# Engineering an antibody Fv against human RBM26

The site considered here on human RNA-binding protein 26 (RBM26) posed a problem of mixed chemistry. Basic, acidic, amide and aromatic side chains lay close together, mostly on loops, and a binder covering the polar groups would have to compensate them for the water they lost.

Target sequence: TKLELRKVPPELNNISKLNEHFSRFGTLVNLQVAYNGDPEGALIQFATYEEAKKAISSTEAVLNNRFIKVYWHRE

Starting antibody Fv: VH: QVQLQESGAGLVKPSETLSLTCGVAGGSFSGYYWSWIRQPPGKGLEWIGEIYHSGSTNYNPSLKSRVTISVDTSKSQFSLKLSSVTAADTAVYYCARVGYEYFPSWGYFDLWGQGTLVTVSS VL: DIQMTQSPSILSASVGDRVTITCRASQSISSWLAWYQQKPGKAPTLVIYDASSLESGVPSRFSGTESGTEFTLTISSLQPDDFATYYCQQYDSYPLTFGQGTKLEIK

All structures and changes in binding were predicted by computer, and none was measured in the laboratory. Residues are numbered sequentially along each chain, not by an antibody numbering scheme.

1. The first variant changed heavy-chain Val98 to Glu, Glu101 to Ser and Leu111 to Tyr, all in the third heavy-chain binding loop, CDR-H3. The starting Fv could not be placed reliably on the target, so the old residues had no assignable contacts. With these substitutions, the predicted complex stayed as poor as before. The variant had no reliable placement either, and the starting sequence remained the working design.

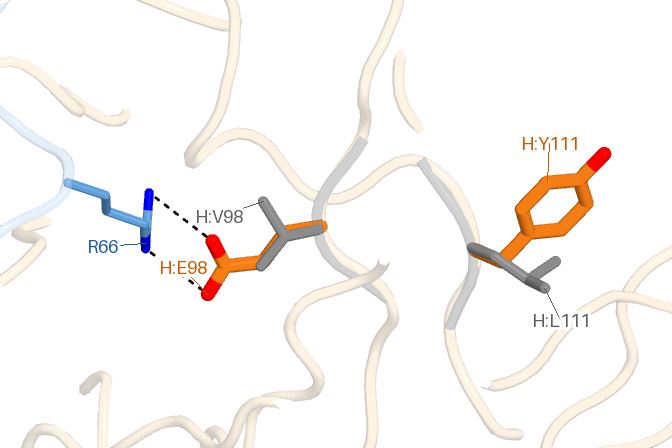
Heavy-chain Val98 to Glu and Leu111 to Tyr are shown with target Arg66, the old binder overlaid on the new pose, with old side chains gray, new ones orange and target residues blue. Only one of the repeated predictions is pictured each time, with dashes for its possible hydrogen bonds; the description keeps to bonds found in a majority of the models.

2. Heavy-chain Val98 was changed to Gly and Ser105 to Asp, again in a CDR-H3 without defined contacts. The pair pushed predicted binding sharply upward and was carried forward. The Gly98 backbone hydrogen-bonded to target Arg66, and Asp105 formed a salt bridge with target Lys69. Removing the branched valine may have let the backbone approach the arginine, while the carboxylate complemented the lysine's charge. Neither substitution could be credited alone.

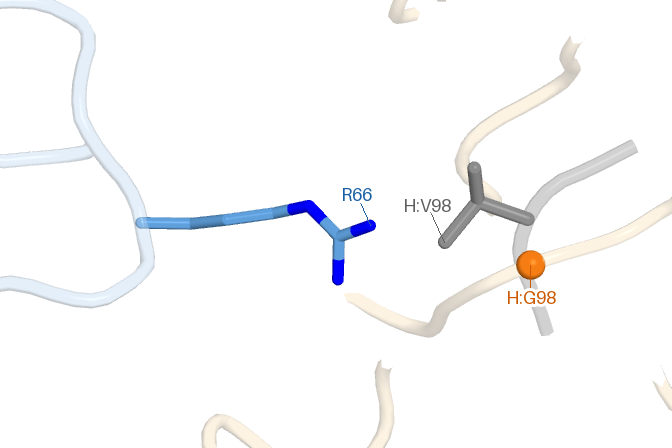
Heavy-chain Val98 to Gly is shown with target Arg66.

3. Heavy-chain Glu101 to Ser and Leu111 to Tyr were tried on this new background. Glu101 had rested against target Thr59, whereas Leu111 had no consistent contact. The variant's predicted grip loosened, and it was set aside. Ser101 only grazed Thr59, Tyr111 found no partner, and heavy-chain Pro104 lost its backbone hydrogen bond to target Lys69. The shorter serine may have supported the loop less well, although the tyrosine could also have contributed.

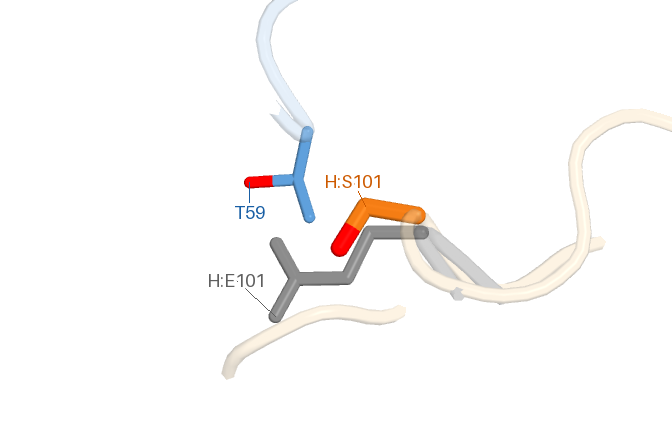
Heavy-chain Glu101 to Ser is shown with target Thr59.

4. Heavy-chain Tyr33 to Asp, in CDR-H1, was combined with heavy-chain Glu101 to Lys. The old residues had lain against target Arg66 and Thr59, respectively. In the prediction, this variant looked like a large step backward, and it was dropped. The Fv no longer had a reliable placement. Losing an aromatic surface beside the arginine, or bringing positive charge to a largely basic site, could each have been responsible.

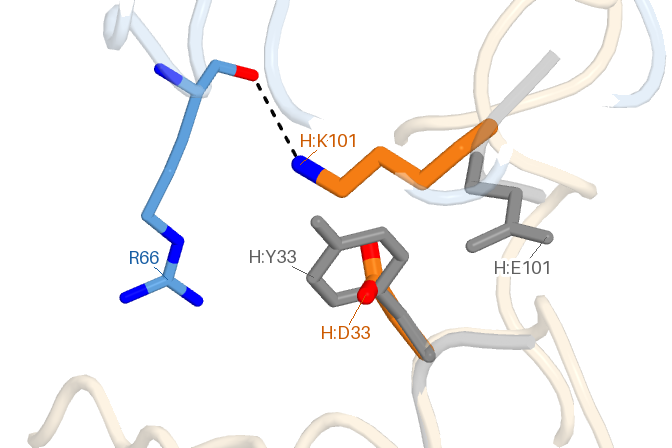
Heavy-chain Tyr33 to Asp and Glu101 to Lys are shown with target Arg66, the old binder overlaid on the new pose.

5. This variant changed heavy-chain Tyr100 to Phe, Phe103 to Tyr and Pro104 to Thr. Of these CDR-H3 residues, only Pro104 had engaged the target consistently, through its backbone bond to Lys69. The variant was predicted to come out behind the working design and was not kept. Yet Thr104 retained that bond, added another hydrogen bond to Lys69, and lay against both Lys69 and Arg66. The contacts did not explain the decline.

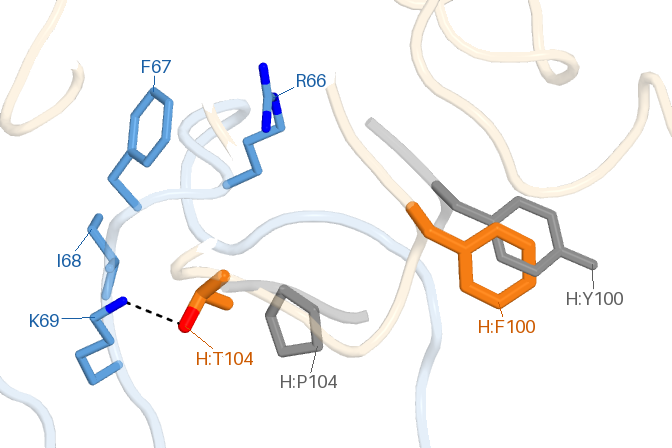
Heavy-chain Pro104 to Thr and Tyr100 to Phe are shown with target Arg66, Phe67, Ile68 and Lys69.

6. Heavy-chain Pro104 to Thr was then made alone, at the residue whose backbone bound target Lys69. Owing to this substitution, the modelled complex weakened, and proline stayed. Thr104 lacked the hydrogen bond and merely brushed target Arg66, Phe67 and Lys69. Both threonine variants had fallen behind despite different contacts, which suggested that the proline ring helped by restricting the loop's shape.

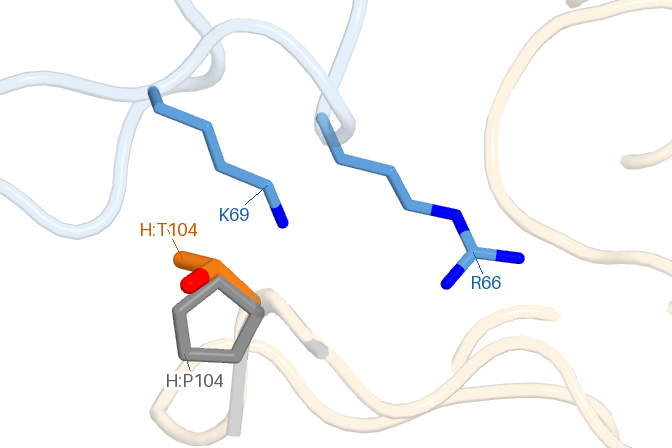
Heavy-chain Pro104 to Thr is shown with target Arg66 and Lys69.

7. Heavy-chain Phe103 to Tyr was paired with light-chain Ser30 to Asp, in CDR-L1. Neither old residue had a persistent target contact. The pair nudged predicted binding slightly upward, and both entered the working design. The new residues had no persistent contacts either. Long-range attraction between the aspartate and the basic site was plausible, but its effect was not separated from that of the tyrosine.

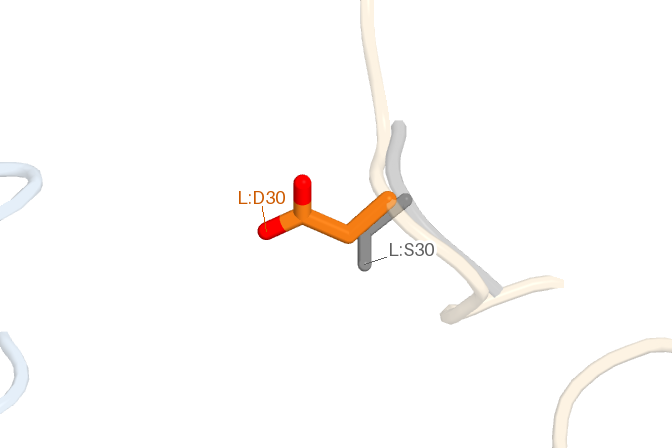
Light-chain Ser30 to Asp is shown, with no target residue close enough to draw.

8. Heavy-chain Tyr100 to Phe removed a hydroxyl from a residue with no regular target partner. The predicted grip neither tightened nor loosened appreciably, so tyrosine was retained. Phe100 was likewise unengaged, suggesting that the hydroxyl mattered little. Elsewhere, target Lys7 gained a salt bridge to light-chain Asp30 and lost a hydrogen bond to the backbone of light-chain Asp92.

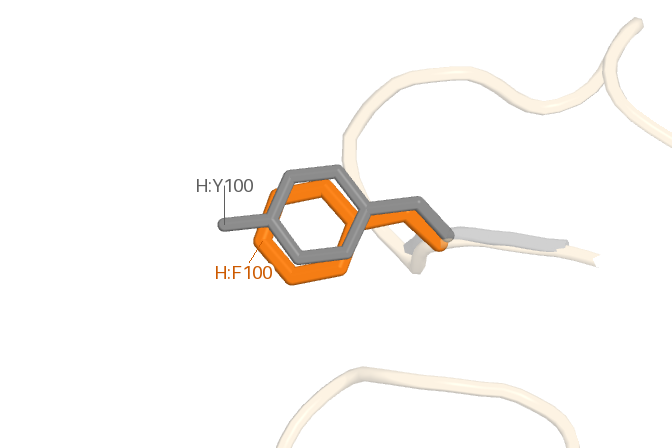
Heavy-chain Tyr100 to Phe is shown, with no target residue near enough to appear.

9. Heavy-chain Tyr100 to Phe was next joined by Trp106 to Thr in the same loop. Tyr100 had no regular partner, but the Trp106 backbone hydrogen-bonded to target Arg66. In the prediction the variant looked about neutral, and it was not adopted. Phe100 stayed unengaged and Thr106 scarcely reached Arg66, which now bonded to the backbone of heavy-chain Pro104. Heavy-chain Asp105 settled against target Lys69, and target Lys7 exchanged partners as in variant 8. The new contacts may have offset those lost.

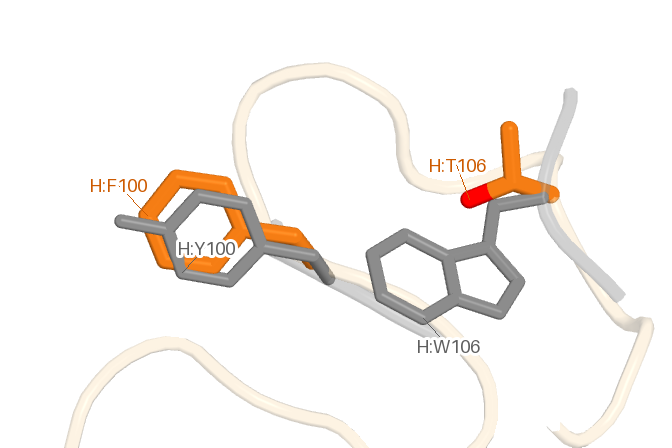
Heavy-chain Trp106 to Thr and Tyr100 to Phe are shown, with no target residue close enough to draw.

10. Heavy-chain Trp106 to Thr was combined with Tyr108 to Trp, also in CDR-H3. Trp106 had its backbone bond to target Arg66, while Tyr108 had no lasting contact. The variant was predicted to come out roughly level with the working design, which was kept. Thr106 grazed Arg66, Trp108 found no partner, and light-chain Asp92 lost its backbone bond to target Lys7. However, heavy-chain Glu50 and Pro104 closed against Arg66, and the Pro104 backbone again bonded to it, apparently compensating.

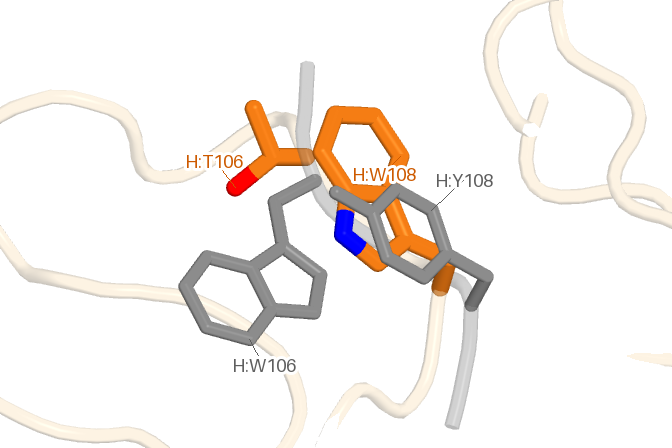
Heavy-chain Trp106 to Thr and Tyr108 to Trp are shown, with no target residue near enough to appear.

11. Light-chain Ser93, a CDR-L3 residue in glancing contact with target Phe67, was changed to Arg. Owing to this substitution, the modelled complex strengthened, and the variant became the working design. Arg93 formed a salt bridge with target Glu40. Its long, positively charged side chain probably helped by reaching an acidic group that serine could not. Although the site was basic overall, local charge pairing appeared to govern this position.

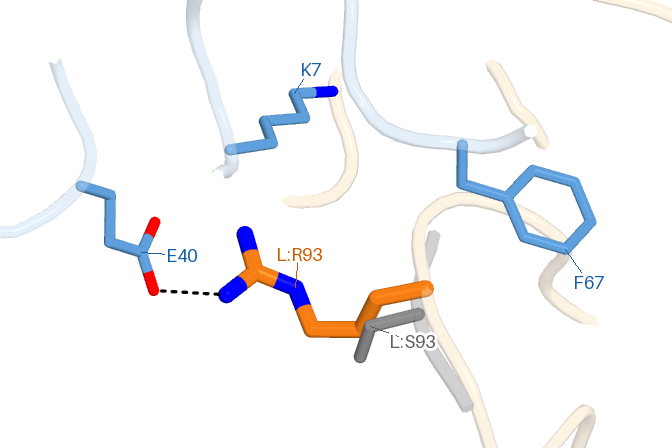
Light-chain Ser93 to Arg is shown with target Lys7, Glu40 and Phe67.

12. Heavy-chain Gly99 to Pro accompanied Tyr100 to Phe in CDR-H3. Gly99 had lightly touched target Arg66, and Tyr100 had no regular partner. The pair pushed predicted binding downward and was discarded. Phe100 remained unengaged, while Pro99 pressed against Arg66. Heavy-chain Asp105 met target Phe67, and light-chain Trp32 met target Lys69. However, heavy-chain Gly98 and Trp106 lost their backbone bonds to Arg66, and that of Pro104 moved from Lys69 to Arg66. Since Phe100 alone had been about neutral earlier, the likelier cause was proline distorting the loop.

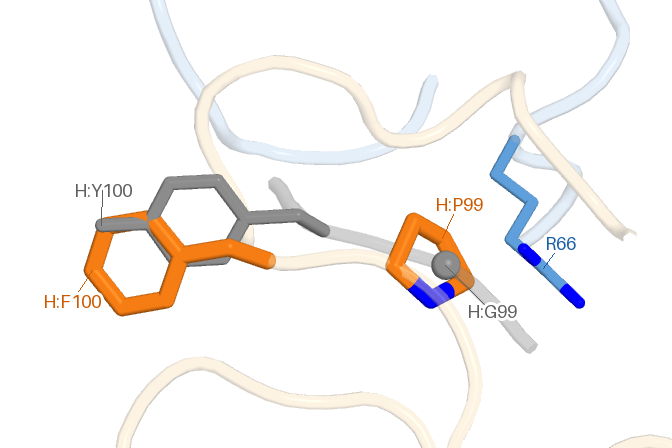
Heavy-chain Gly99 to Pro and Tyr100 to Phe are shown with target Arg66.

13. Heavy-chain Gly98 to Asn added a side chain where the backbone hydrogen-bonded to target Arg66. The predicted grip loosened, and glycine was retained. Asn98 preserved the bond, but heavy-chain Glu101 no longer rested on target Thr59. Glycine's small size or conformational freedom may therefore have helped to position the rest of the loop.

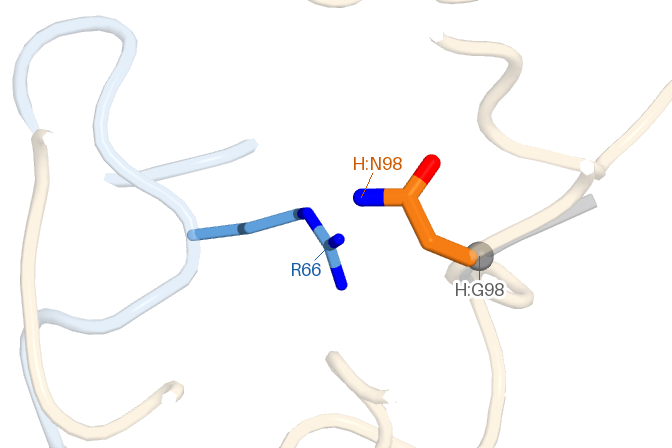
Heavy-chain Gly98 to Asn is shown with target Arg66.

14. Heavy-chain Gly98 to Ser was combined with Gly99 to Pro. The first glycine had bonded to target Arg66 through its backbone, and the second had brushed it. In the prediction this looked like a step backward, and the working design stood. Both new residues only skimmed Arg66. Heavy-chain Tyr100 and Tyr102 gained hydrogen bonds to the backbones of target Thr59 and Ile56, respectively, and heavy-chain Tyr103 met target Tyr71. Meanwhile, heavy-chain Glu101 and Tyr102 lost their packing against Thr59, and Pro104 its bond to target Lys69. The loop seemed to have shifted into a less favorable arrangement, to which either substitution could have contributed.

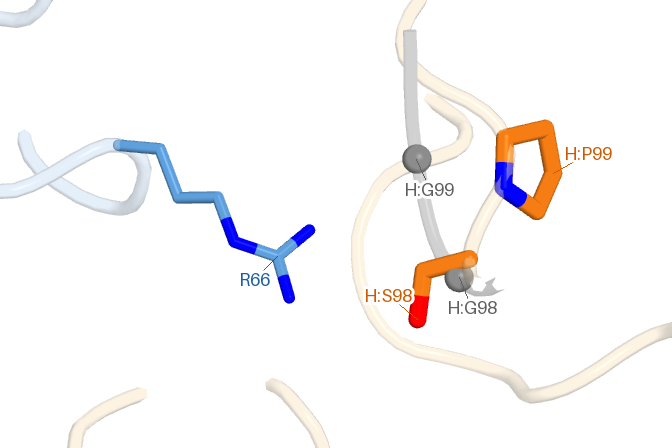
Heavy-chain Gly98 to Ser and Gly99 to Pro are shown with target Arg66.

The best design overall was variant 11, carrying heavy-chain Val98 to Gly, Phe103 to Tyr and Ser105 to Asp, with light-chain Ser30 to Asp and Ser93 to Arg. Its predicted binding was far better than that of the starting Fv, although confidence in the modelled interface was only moderate.

Final sequence: VH: QVQLQESGAGLVKPSETLSLTCGVAGGSFSGYYWSWIRQPPGKGLEWIGEIYHSGSTNYNPSLKSRVTISVDTSKSQFSLKLSSVTAADTAVYYCARGGYEYYPDWGYFDLWGQGTLVTVSS VL: DIQMTQSPSILSASVGDRVTITCRASQSIDSWLAWYQQKPGKAPTLVIYDASSLESGVPSRFSGTESGTEFTLTISSLQPDDFATYYCQQYDRYPLTFGQGTKLEIK

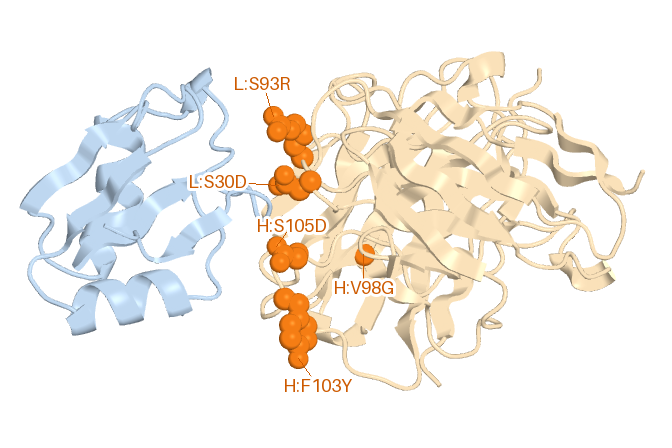
The final complex is shown with the target pale blue, the binder pale orange and the side chains that differ from the start as orange spheres.

The predictions favored a binder that surrounded target Arg66 with heavy-chain groups: an aromatic ring at Tyr33, a carboxylate at Glu50, and backbone hydrogen bonds from Gly98 and Trp106. They also favored locally matched charges, with heavy-chain Asp105 facing target Lys69, light-chain Asp30 and Asp92 facing target Lys7, and light-chain Arg93 facing target Glu40. Heavy-chain Glu101 and Tyr102 covered target Thr59. Among positions never varied, heavy-chain Thr57 and Asn58 hydrogen-bonded to target Asn64, while light-chain Tyr94 and Leu96 offered target Phe67 a nonpolar surface.

Within the heavy chain, the predictions favored glycine at 98 and 99 and proline at 104, and tolerated the substitutions tried at 100, 106 and 108. They disfavored Asn98, Thr104 and the combinations that introduced Pro99 or replaced Tyr33 or Glu101. Preserving the shape of CDR-H3 appeared to matter more than adding contacts to it.